Mutational analysis of a minibinder against an Actinomadura YCII-related domain-containing protein

The starting design was a 71-residue minibinder that laid its third strand alongside a strand of the target, a YCII-related domain-containing protein from Actinomadura, while its first two strands faced a neighbouring helical surface. All structures and binding effects here were computed, and none of the binders was made or assayed.

Target sequence: MLHLLRMEYTRTEQEATPHIPEHIEFLKRHHAAGTFLVSGQTVPSTAGGLIIAAGVDRAGIERVLVEDPFVRAGVGRYTITTVAPRRVHPDIAALLDREGAPPATS

Starting binder sequence: GKYVVFNADIINLDGEPVYYLRISAYDEDDPDGDVEDSVIMVLTEEEYEEMEKDPKEFEKKYEDDAEKLLQ

Structure prediction before any mutation:
Amino acid sequence: MLHLLRMEYTRTEQEATPHIPEHIEFLKRHHAAGTFLVSGQTVPSTAGGLIIAAGVDRAGIERVLVEDPFVRAGVGRYTITTVAPRRVHPDIAALLDREGAPPATS
Amino acid sequence: GKYVVFNADIINLDGEPVYYLRISAYDEDDPDGDVEDSVIMVLTEEEYEEMEKDPKEFEKKYEDDAEKLLQ
């Protein structure tokens, strides 16, 4: 299962600025864990960001998202879309074969 | 068509309670199907208590979010 995590600013992008260092550390932790596969800002960045995640169920990814300093500070929120991949590029398929991997702390 | 469900939950994060709201869209024609989209946001303790006391009045604050999920 893939989760598309669409982040939108609930205030201005400028109001999120004080929380950026902690937000980056949040992203780094979950990328290191293997849960976040891709993360980036939209173009233009004012529309927010997107994270592609795997290796957790829907309830697990919700618990991950409430850790986000943007969410905790009330400057961002997420929309979660969960996808069962049907057609996958071979290089991505090899990556997704690790979807049963335990949380990063193992 | 689609409909939305509001759920509030509490988790412990580093010894502090975090209150959050989940607004989920479901397909009325596939009631056993998985939720398609959800919106997640953090609530204050006061907002969580408002949700518990009068869910229908509280949900009016998020009508725009609910309508986006129904599109």

Binder S38 and I40 formed backbone hydrogen bonds with target I80 and Y78, and binder I11, L13, Y20 and V42 lay against the helical surface around target V66. Salt bridges joined binder E16, R22 and D65 to target R72, E62 and R77, respectively. All mutations below are in the binder, and each mutant was built from and compared with the reference, the best design up to that point.

Mutant 1. L13N replaced a first-strand leucine resting on target E67 and R72, and K68Q removed a second-helix charge near the similarly charged target R77. The mutant came out behind in the prediction. No reliable binding pose emerged, so its contacts could not be read. Losing the leucine's nonpolar surface may have been responsible, but the mutations were not separated.

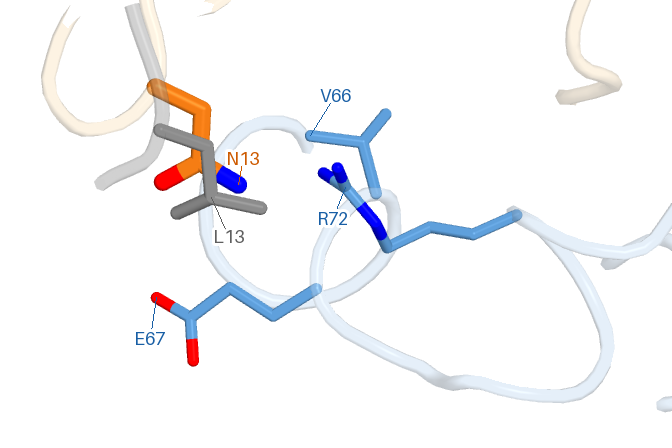
Binder mutation L13N beside target V66, E67 and R72, with the old side chain in gray, the new one in orange and target residues in blue. Throughout, dashed lines are the polar contacts of just the one model drawn; some don't hold up in repeat predictions, and the text doesn't count them.

Mutant 2. D34R changed a loop residue with no steady target contact, and V39L changed a third-strand residue that only grazed target R77, Y78 and T79. Predicted affinity rose sharply, and this mutant became the reference. L39 settled against target R77, while R34 made no lasting contact. Binder V18 and V35 gained contact with target V66 and R58, I11 left V66, and K68 no longer sat near R77. Leucine's longer reach plausibly suited the aliphatic stem of the arginine, although D34R may have contributed.

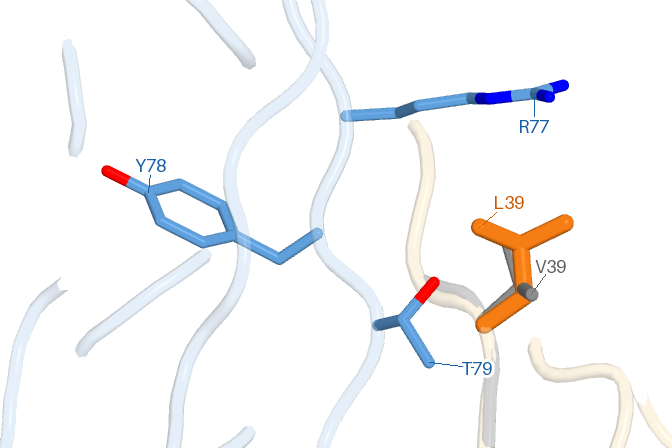
V39L with target R77, Y78 and T79.

Mutant 3. S38T altered the strand residue hydrogen-bonded to target R58 and the I80 backbone, and K53N altered a first-helix residue without steady target contact. The pair came out ahead in the prediction and was carried forward. T38 kept serine's bonds, N53 stayed unengaged, and binder D14 gained a salt bridge to target R72. Threonine retains the hydroxyl and favors strand conformations, which may have helped, but its effect was not isolated.

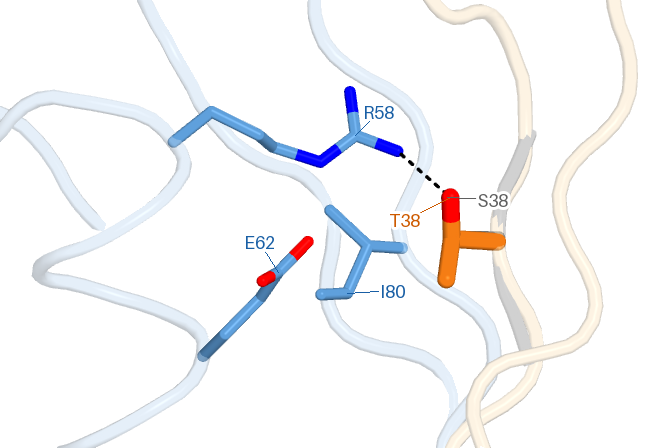
S38T with target R58, E62 and I80.

Mutant 4. V35E replaced the loop valine lying against target R58, and V42A shortened a third-strand residue touching target V71. Predicted affinity was about the same, so the reference stood. A42 still reached V71, while E35 left R58 and sat near the like charge of target E62. The D14 bridge was lost, but binder I11 and R22 gained contact with target V66 and E62, possibly in compensation.

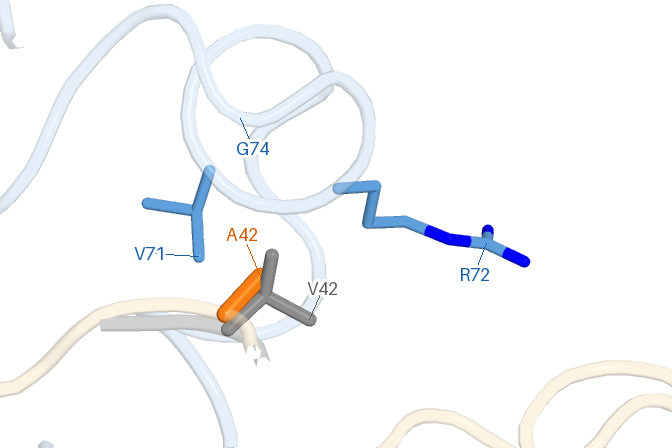
V42A with target V71, R72 and G74.

Mutant 5. E36Q removed the charge from a third-strand residue whose backbone hydrogen-bonded to target R58. The prediction hardly moved, and the mutation was not kept. Q36 made the same bond, as might be expected of a main-chain contact.

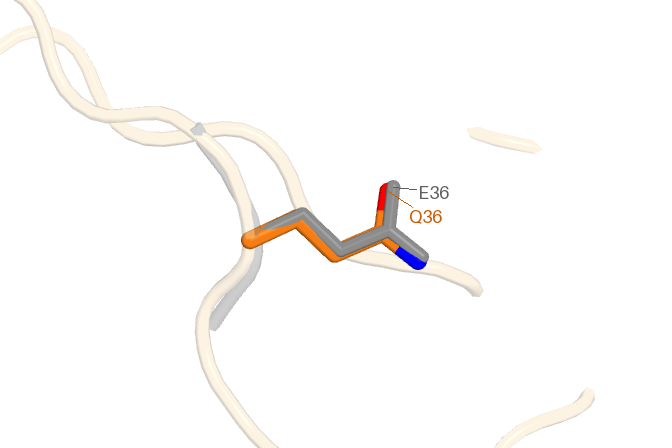
E36Q, with no target residue close enough to draw.

Mutant 6. E52K and K68R changed residues in the first and second helices, neither then in steady contact with the target. The mutant finished level with the reference in the prediction and was set aside. K52 remained unengaged. R68 formed a salt bridge with target E8 but also approached target R77, so attraction and repulsion may have cancelled.

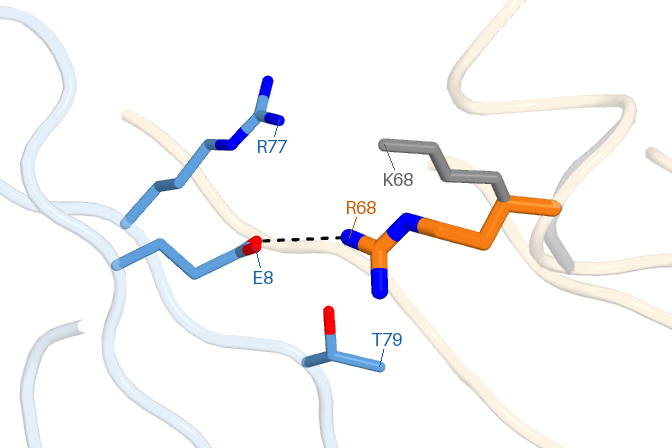
K68R with target E8, R77 and T79.

Mutant 7. G33N added a side chain at a loop position lacking steady target contact. It was expected neither to help nor to hurt, and the reference was retained. N33 found no partner on the target either, which probably explained the indifference.

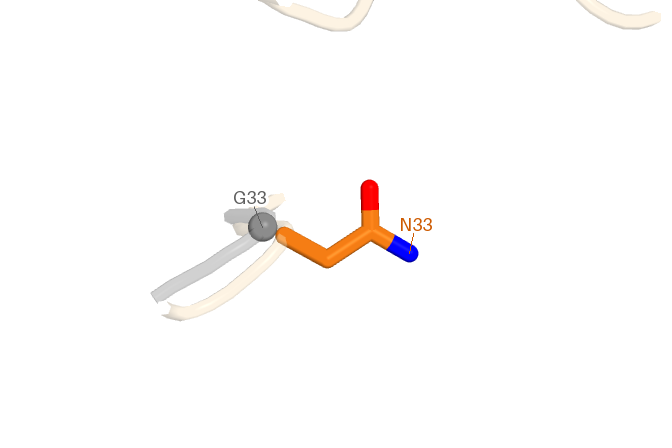
G33N, which has no target residue near enough to show.

Mutant 8. E36A trimmed the residue bonded through its backbone to target R58, and D37E lengthened the next one, which touched and hydrogen-bonded to target T81. Predicted affinity fell. E37 preserved its contacts, but A36 only brushed the target, and the backbone bond to R58 passed to binder V35. Alanine, a poorer strand former than glutamate or glutamine, may have loosened this end of the strand, though D37E could share the cost.

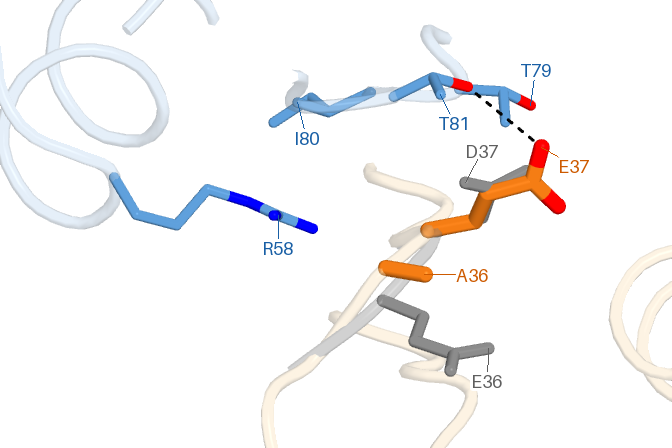
E36A and D37E with target R58, T79, I80 and T81.

Mutant 9. T38S and L39V restored the starting residues at two strand positions, one bonded to target R58 and I80 and the other resting on target R77. This mutant came out far behind in the prediction. S38 kept the hydrogen bonds and binder R22 gained contact with target E62, but V39 touched target T79 instead of R77. Together with mutant 2, this suggested that leucine's reach to R77 mattered, although T38S may have added to the loss.

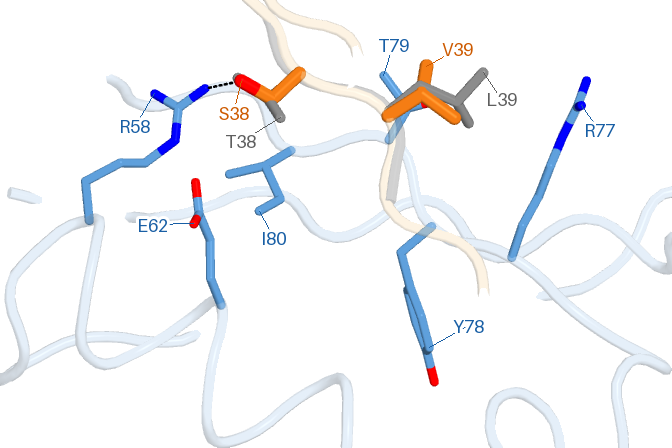
T38S and L39V with target R58, E62, R77, Y78, T79 and I80.

Mutant 10. V18T put a hydroxyl on a second-strand residue lying against target V66, and D65Q neutralized the second-helix partner of target R77. Together they were expected to hurt considerably. T18 left V66 and only skimmed target R72, while Q65 scarcely reached R77. Binder M41 also lost R77, although I11 regained V66. Either the broken salt bridge or the added polarity beside a nonpolar target residue could have explained the decline.

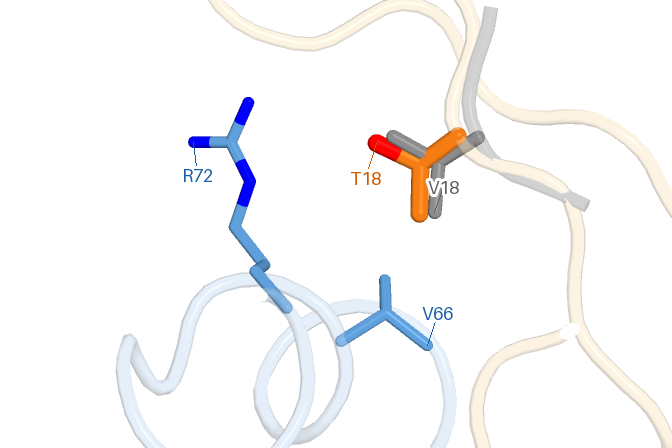
V18T with target V66 and R72.

Mutant 11. D37Y replaced the aspartate hydrogen-bonded to target T81, and M41Q replaced a third-strand methionine lying along target R77. Predicted affinity fell steeply. Y37 touched T81 without the hydrogen bond, whereas Q41 kept contact with R77 and added one. Binder I40 lost its hold on target I80, and I11 gained V66. The bulky ring may have disturbed the strand pairing, but a cost from making position 41 polar could not be excluded.

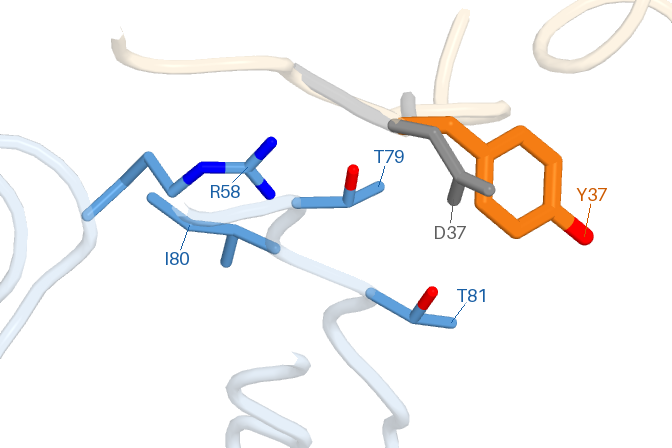
D37Y with target R58, T79, I80 and T81.

Mutant 12. D32Q neutralized a loop residue that had no persistent target contact. Predicted binding was essentially unchanged, and the reference stayed. Q32 was equally uninvolved, suggesting that this charge mattered little to the interface.

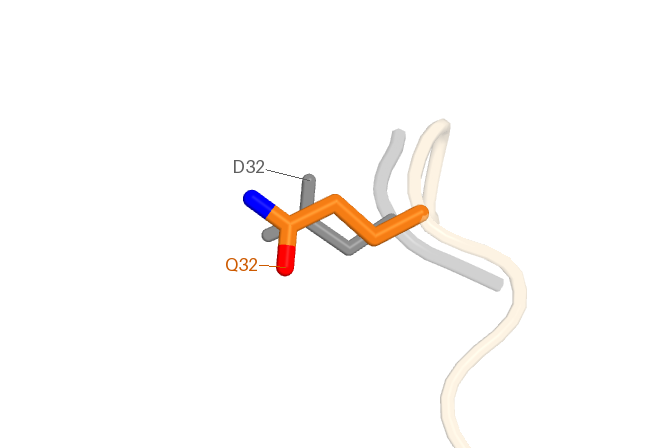
D32Q, with no target residue within drawing range.

Mutant 13. T38L removed the hydroxyl at the position bonded to target R58, and I40M replaced the isoleucine seated against target E62 and I80. The prediction placed this mutant far behind. The backbone pairing survived, but L38 lost the R58 bond and took over E62 and I80, while M40 shifted to target L65 and V66. Binder E16 replaced D14 in bridging target R72, and D37 lay less closely on target T81. The missing hydroxyl and the loss of β-branching at both strand positions were plausible causes.

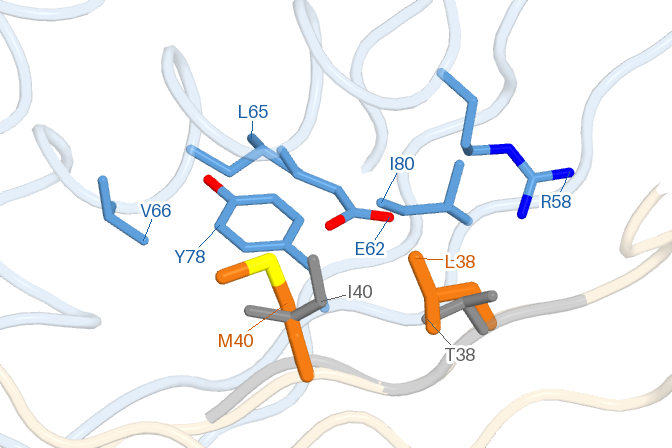
T38L and I40M with target R58, E62, L65, V66, Y78 and I80.

Mutant 14. E36Q, at the backbone contact with target R58, was combined with L39Y, at the leucine resting on target R77. Predicted affinity dropped greatly, and the binder could not be placed with confidence. Because E36Q alone had been neutral, L39Y was the likely cause. Tyrosine was perhaps too bulky for a site that suited leucine.

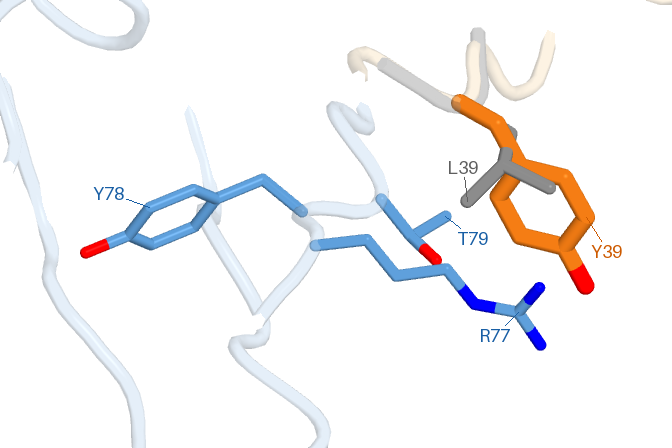
L39Y with target R77, Y78 and T79.

Mutant 15. Y20M exchanged the second-strand tyrosine lying against target V66 for methionine. The mutation was expected to help, and the mutant became the reference. M20 kept the V66 contact and binder V42 now reached V66 too, although D14 lost its bridge to target R72. The slimmer, flexible side chain probably allowed a closer nonpolar fit around V66.

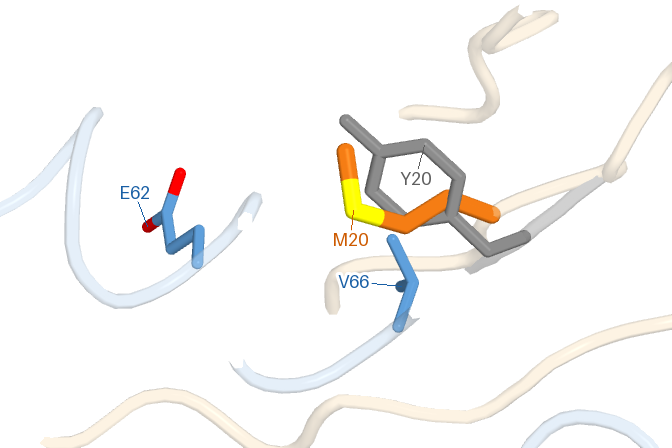
Y20M with target E62 and V66.

Mutant 16. T38S, at the residue bonded to target R58 and I80, was paired with V42A, at a valine now touching target V66, V71 and R72. The mutant came out behind in the prediction. S38 retained its bonds, but A42 reached only V71. Truncation may have cost more than in mutant 4 because V42 now covered more of the target, although T38S may also have played a part.

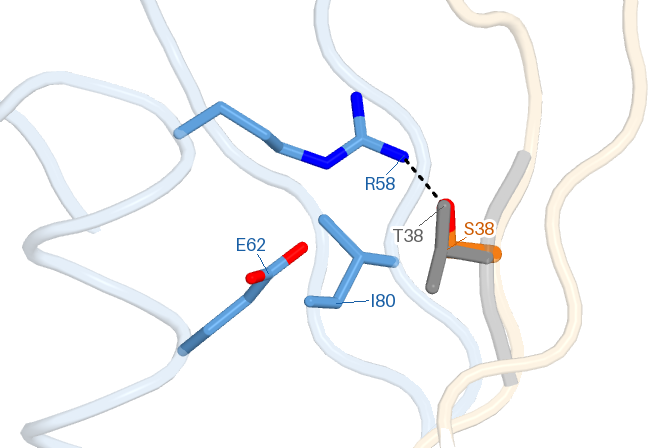
T38S with target R58, E62 and I80.

Mutant 17. V35E, at the loop contact with target R58, was combined with T38S, at the strand position bonded to R58 and I80. Predicted affinity held roughly steady, and the reference was kept. E35 stayed against R58, though near the like charge of target E62, and S38 preserved its bonds. Unless the mutations offset each other, serine cost little, pointing to L39V and V42A as the larger liabilities in mutants 9 and 16.

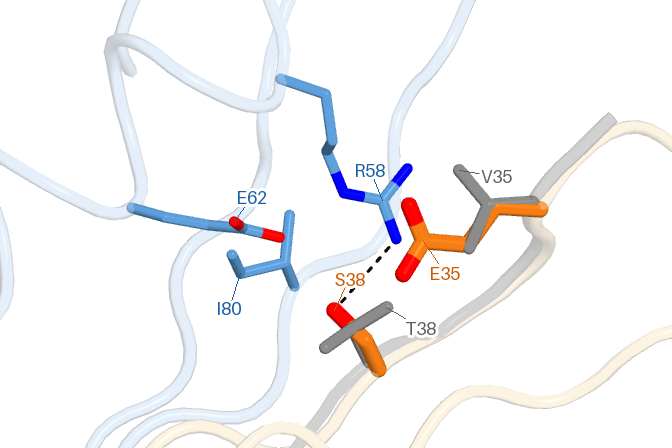
V35E and T38S with target R58, E62 and I80.

The best design overall was mutant 15, carrying Y20M, D34R, S38T, V39L and K53N. It came out far ahead of the start in the prediction, with a confidently modelled interface.

Final binder sequence: GKYVVFNADIINLDGEPVYMLRISAYDEDDPDGRVEDTLIMVLTEEEYEEMENDPKEFEKKYEDDAEKLLQ

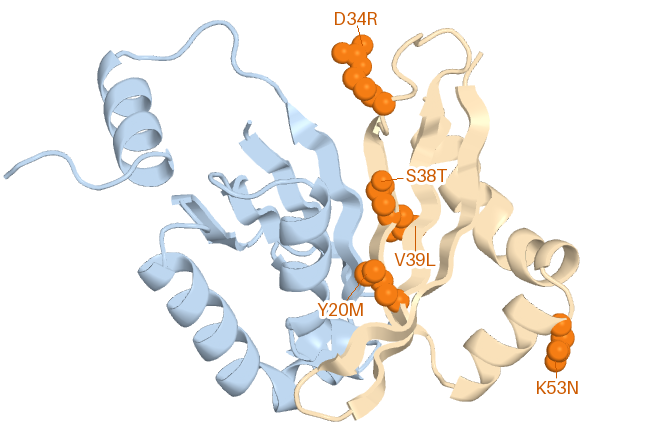
The final complex, with the target in pale blue, the binder in pale orange and side chains that differ from the start as orange spheres.

Against this target, the predictions favored a binder strand paired with target Y78 and I80 through positions 40 and 38, with isoleucine at 40 and a small hydroxyl side chain at 38 for target R58. The best design held target T81 with D37 and flanked target R77 with L39, M41 and the acidic D65. The helical surface around target V66 was best served by nonpolar residues, including L13, V42 and methionine rather than tyrosine at 20, bordered by salt bridges from binder E16 and R22 to target R72 and E62. Loop positions 32 and 33 tolerated the substitutions tried. The predictions argued against valine or tyrosine at 39. Less certainly, since these mutations came in pairs, they also disfavored polar residues at 13, 18 or 41, bulky ones at 37 or 38, methionine at 40, loss of the charge at 65, and alanine at 36 or, alongside M20, at 42.